Engineer: The target is a DUF6265 family protein from Sphingopyxis: MRRAITLFTLALGVFGSAIPTQAASLTDLGFLAGNWTSNRSGFVIEENWSDAQAGVLVGMSRGVQSDMVRFLRFAIVEQSGDTVVMRFKRYRSDYSSWEKDGPSVMRLTKAESGLAVFEATDRASDVQRITYRVQPDGTIDVTADRTDEKGPYLVEFTLSRSR

The starting minibinder is: GVEEVLSIAKQLYDGKITLEEYGQKMQAEFDKDPLDLLSGRPPKPYSDKALEIIDKLYKAQGNLENGKITAEEAKKIFAELGKQADELMQ

Folding the sequences together gives this model.
Amino acid sequence: MRRAITLFTLALGVFGSAIPTQAASLTDLGFLAGNWTSNRSGFVIEENWSDAQAGVLVGMSRGVQSDMVRFLRFAIVEQSGDTVVMRFKRYRSDYSSWEKDGPSVMRLTKAESGLAVFEATDRASDVQRITYRVQPDGTIDVTADRTDEKGPYLVEFTLSRSR
Amino acid sequence: GVEEVLSIAKQLYDGKITLEEYGQKMQAEFDKDPLDLLSGRPPKPYSDKALEIIDKLYKAQGNLENGKITAEEAKKIFAELGKQADELMQ
């Protein structure tokens, strides 16, 4: 039996992929670095993003509502060859995780000056896309394309740089 | 999300569910990812007023569970917030 099945499958899989023509880079995410806040009627989100160090960018967010921590999110963004992959876990107020079997995984599919788009690698994920877009006033509009049994919906909030 | 929480409050205000059923339904919504409260799910986008009502509902629920208010005090607060939710959803 030829190894053609293995070579053929790997070669076709690699060349048949709908990969963007431009390599993704962690340097495209530099605009995220810093401390950010959003406040909508007492629902406060704080987000903190590190510089890239050793090929890794770390993000944290905390949502507070009604004087209670409602969520914590920890994200690791890593350069892996020509791709940039974000892995994150979401935690409830009792620190149990929404993610049961490992982190949610997303790939950076579009990056420009002040724009980053991450797309889920798993079509069953409740979070299908996250878009970060810098506005002229220096705020960041965050859009998450989510889905559930009722279909697709959008989550939106604006991050302002804090102190 | 927003519609579900407001609907639960309205159901209590309308007398369609008991306080016990209210607490169970609200806990289930509370345990979901709260970023969904920032959703503009069709047909109606959320509003700042809706978020204010939800914040007060969750605060009152916590105060009841922690013994800071009585069940009678909580029922009055939930009834007022349920009325506000009903008016907003019209």

Analyst: All structures and binding effects here are predicted, not measured, and may be mistaken.

Engineer: What do the binder edits E4D, P34K, L35Y and L51I do?

Analyst: Their predicted effect is strongly negative. In the parent, loop residues Pro34 and Leu35 rest against a target patch including Phe43, Phe71 and Trp98, Glu4 pairs with target Lys150, and Leu51 meets target Arg40 and Ser41. Lysine may suit that aromatic patch poorly, but no reliable pose emerges to check.

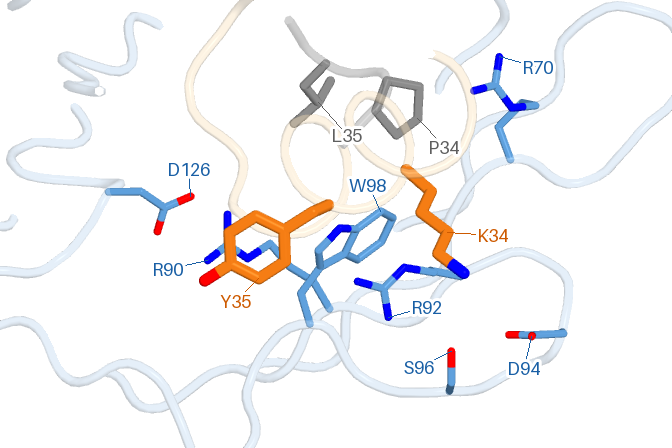
P34K and L35Y are overlaid on the parent's pose (old side chains gray, new orange) near target Arg70, Arg90, Arg92 and Trp98 (blue). Throughout, dashed lines are the polar contacts of just the one model drawn; the discussion ignores those that don't recur across predictions.

Engineer: How about K32Y with D48N?

Analyst: They are predicted to weaken binding greatly, leaving the pose uncertain. Binder Lys32 only grazes the target, whereas Asp48 in helix 3 forms a salt bridge with target Arg40. Losing that charge is a plausible cause.

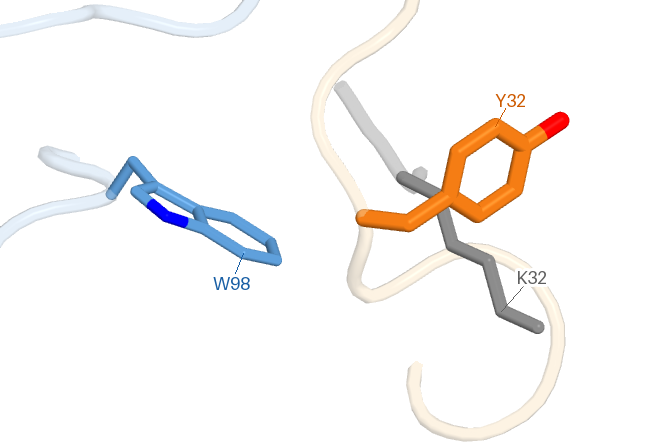
K32Y is shown beside target Trp98.

Engineer: And L51S with K59N?

Analyst: The predicted effect is very negative. On the parent's helix 3, Leu51 lies against target Arg40 and Ser41, and Lys59 against target Ser66. Shorter polar side chains may give up that packing, though the design cannot be placed reliably.

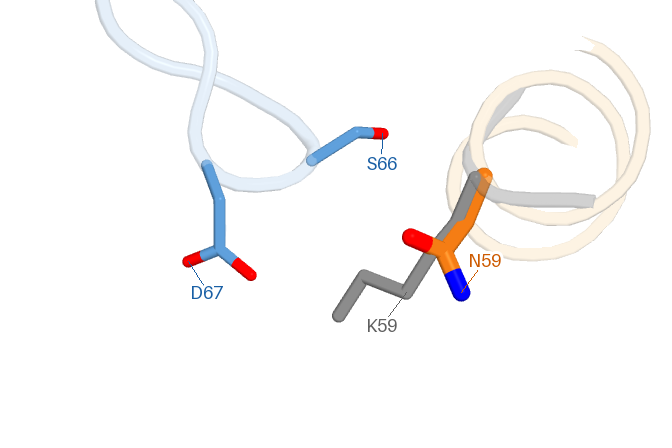
K59N is overlaid on the parent's pose by target Ser66 and Asp67.

Engineer: What about L38R, S39M, R41M and Y46W?

Analyst: Binding is predicted to weaken sharply. In the parent, Leu38 nestles against target Phe43 and Phe157, Ser39 touches target Tyr153, Arg41 pairs with target Asp148, and Tyr46 hydrogen-bonds to target Arg40. With four edits and no dependable pose, the cause stays open.

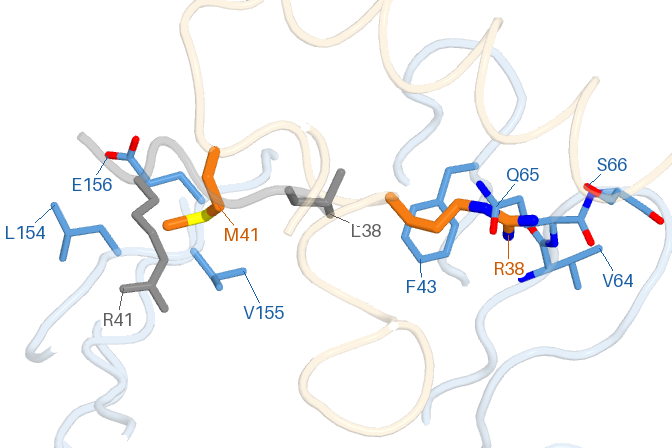
L38R and R41M are overlaid on the parent's pose near target Phe43, Leu154, Val155 and Glu156.

Engineer: What follows from F30Y and L38A?

Analyst: A large negative effect is predicted, with no settled pose. Binder Phe30, in helix 2, contacts target Met68 and Arg70. An added hydroxyl may fit poorly there, or alanine may leave a gap where binder Leu38 meets the target's phenylalanines.

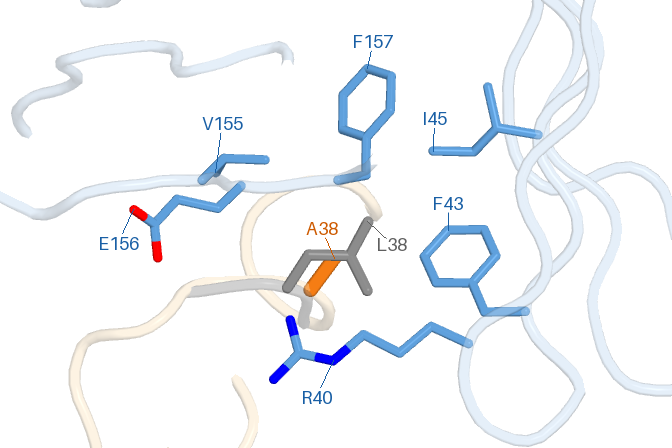
L38A appears among target Arg40, Phe43, Ile45 and Phe157.

Engineer: And P34D with D55L?

Analyst: This pair is predicted to weaken binding severely, and its placement is unclear. Leucine cannot reproduce the side-chain hydrogen bonds from binder Asp55 to target Ser66. A charge also again replaces binder Pro34, whose aromatic neighbours probably prefer a nonpolar partner.

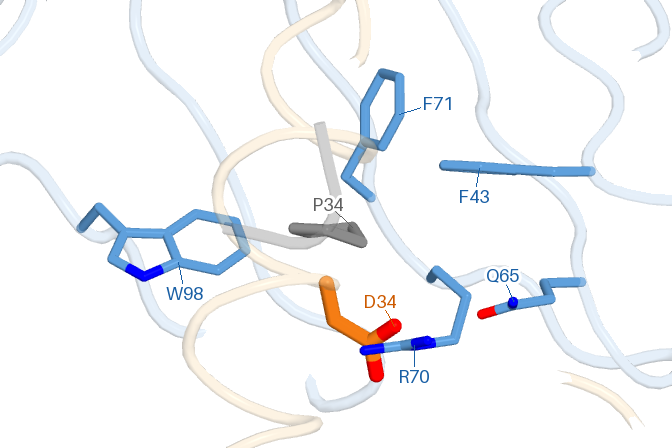
P34D is overlaid on the parent's pose near target Phe43, Arg70, Phe71 and Trp98.

Engineer: What do S47A and I77K do?

Analyst: Their predicted effect is positive, so this design becomes the parent. Binder position 47 only brushes target Arg40 before and after, and position 77, in helix 4, makes no lasting contact. Binder Arg41 stops packing against target Lys150. These contacts don't explain the gain.

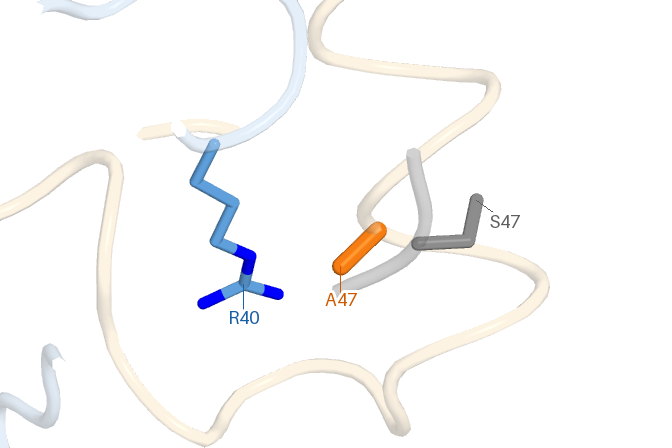
S47A is shown beside target Arg40.

Engineer: How do M26I and G40D fare?

Analyst: They are predicted to strengthen binding, and both carry forward. In the binder's loop, Asp40 keeps glycine's backbone hydrogen bond to target Leu154, adding packing and a side-chain bond to that residue's backbone. Binder Arg41 gains a bond to the backbone of target Gly151. Position 26 has no steady target contact, so G40D seems the likelier contributor, though it isn't isolated.

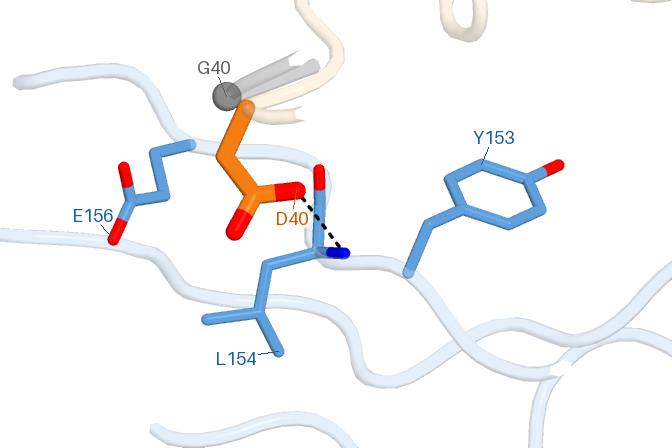
G40D appears with target Tyr153, Leu154 and Glu156.

Engineer: What about L35P and D48A?

Analyst: The predicted effect is strongly negative, without a trustworthy pose. Alanine cannot keep binder Asp48's salt bridge to target Arg40, and proline may distort the loop where binder Leu35 meets target Phe71.

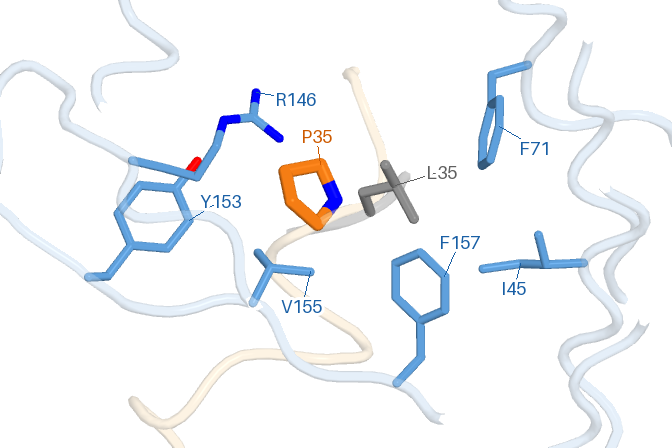
L35P is shown near target Ile45, Phe71, Arg146 and Val155.

Engineer: And S7A, G23K, K59F and G62K?

Analyst: Together they are predicted to strengthen binding, making this the parent. Where the binder's glycines make no steady contact, Lys23 reaches target Met68 and Lys62 forms a salt bridge with target Asp67. Binder Phe59 covers target Ser66 and Asp67, where lysine meets only Ser66, while Ala7 stays off the interface. Binder Phe30 shifts from target Met68 toward Phe43 and Gln65, and binder Glu4 loses its salt bridge. Wider coverage of the target's Asp67 loop may explain the gain, but no single edit can be credited.

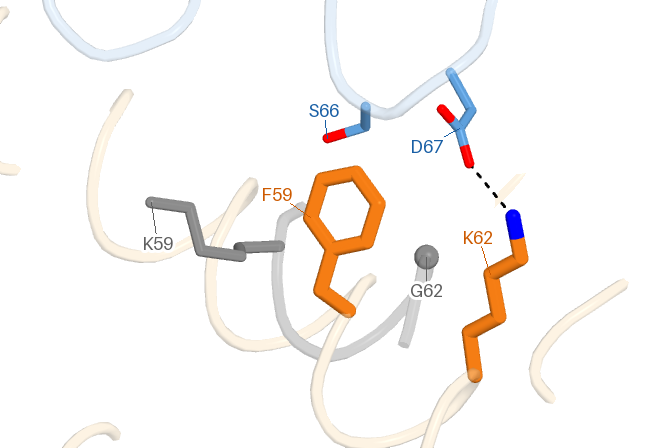
K59F and G62K appear by target Ser66 and Asp67, with the old binder overlaid on the new pose.

Engineer: What comes of E3D and Y13L?

Analyst: The predicted effect is negative. Neither helix 1 position steadily touches the target before or after, and binder Asp31 and Leu38 actually gain contacts, so the interface offers no explanation.

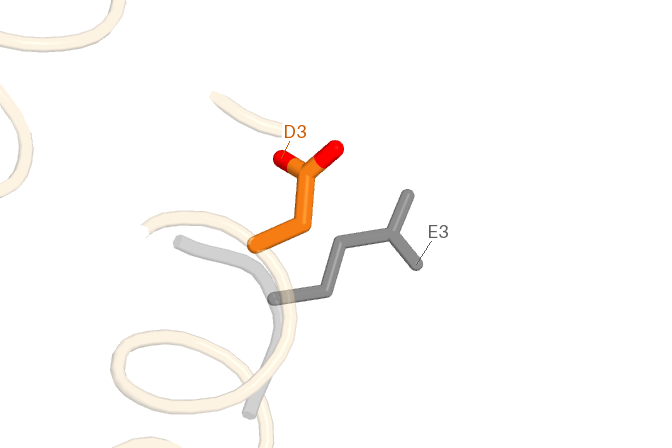
E3D is shown with no target residue close enough to draw.

Engineer: How about Y46R with F78L?

Analyst: They are predicted to weaken binding greatly. Neither position holds a target contact in this design or its parent, yet binder Lys23, Gln27 and Phe30 lose contacts with target Met68, Arg70 and Phe43, respectively. The replaced aromatics may support the binder's fold.

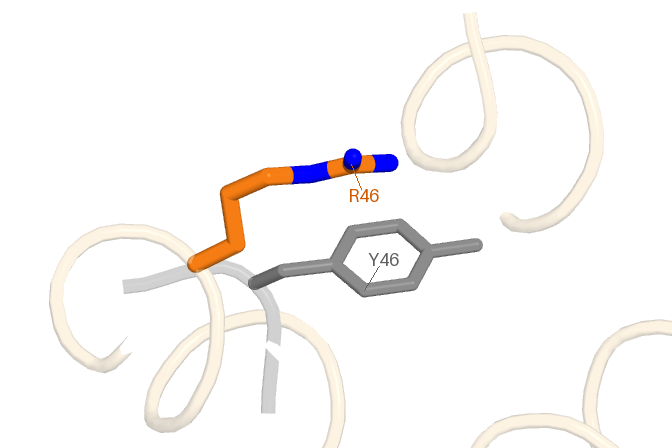
Y46R is shown without any target residue in drawing range.

Engineer: And Y13L with E52A?

Analyst: Here the predicted effect is very negative. Binder position 13 stays off the target, and position 52 skims target Ser41 either way. Binder Lys23 and Phe30 lose some packing while Leu37 and Leu38 gain some, suggesting an indirect shift.

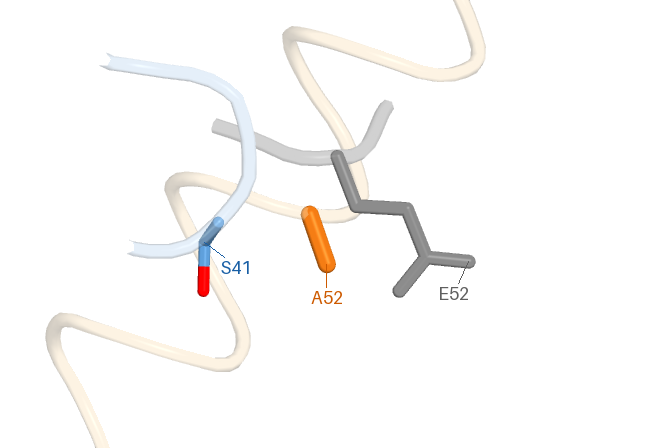
E52A appears beside target Ser41.

Engineer: What do I26M, D33N, D48L and F59L do?

Analyst: Binding is predicted to weaken substantially. Binder Asn33 keeps a hydrogen bond to target Tyr153 but loses the salt bridge to target Arg146. Binder Leu48 still touches target Arg40 without pairing with its charge. Binder Leu59 lets go of target Ser66 and Asp67, while position 26 remains marginal. Any of these losses could matter.

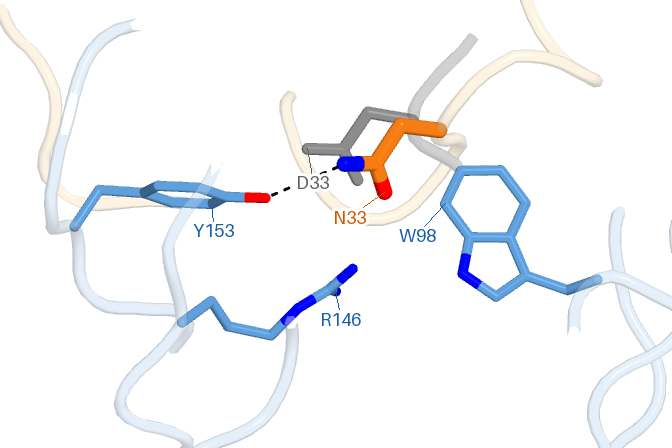
D33N is shown with target Trp98, Arg146 and Tyr153.

Engineer: What about L35I and D55E?

Analyst: The predicted effect is strongly negative. Binder Ile35 keeps target Val155 but trades Phe71 for Arg146. Binder Glu55 retains the bonds to target Ser66 and adds contacts with target Gly42 and Gln65. Losing the aromatic contact or fitting a longer acid may be costly, but the contacts don't settle it.

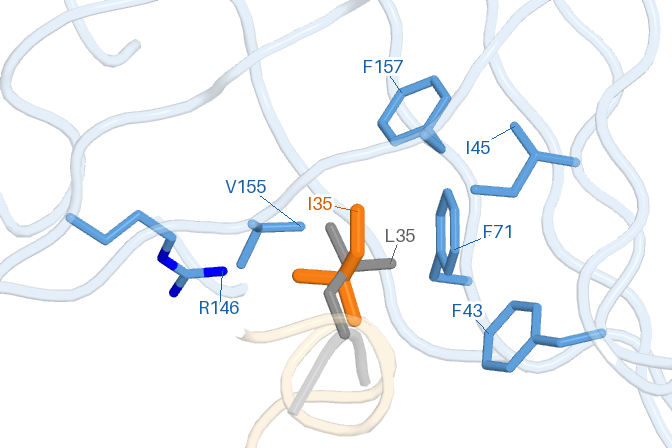
L35I appears among target Phe43, Phe71, Arg146 and Val155.

Engineer: Which design is best overall?

Analyst: The one carrying S7A, G23K, M26I, G40D, S47A, K59F, G62K and I77K, which is predicted to bind far better than the start: GVEEVLAIAKQLYDGKITLEEYKQKIQAEFDKDPLDLLSDRPPKPYADKALEIIDKLYFAQKNLENGKITAEEAKKKFAELGKQADELMQ

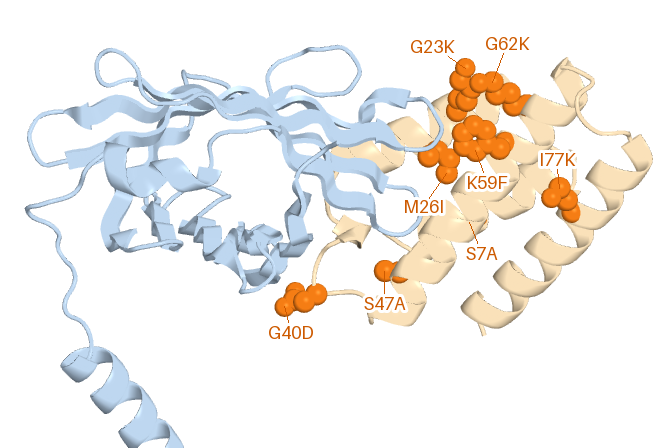
The final complex shows the target in pale blue and the binder in pale orange, with side chains changed from the start as orange spheres.

Engineer: What does this target want from a binder?

Analyst: The predictions favor nonpolar binder residues Phe30, Pro34, Leu35, Leu38 and Leu51 over the target's Phe43, Phe71 and Trp98 patch. Around them, they favor complementary charges: binder Asp33, Arg41, Asp48 and Lys62 opposite target Arg146, Asp148, Arg40 and Asp67, respectively. Binder Asp40 and Asp55 supply hydrogen bonds to target Leu154 and Ser66, and binder Phe59 lays a ring over target Ser66 and Asp67.

Because the edits come in groups, each preference is an inference. The predictions argue against charging or reshaping the nonpolar loop residues, neutralizing the paired aspartates, or replacing binder Tyr13, Tyr46 and Phe78 simply because they lack target contacts.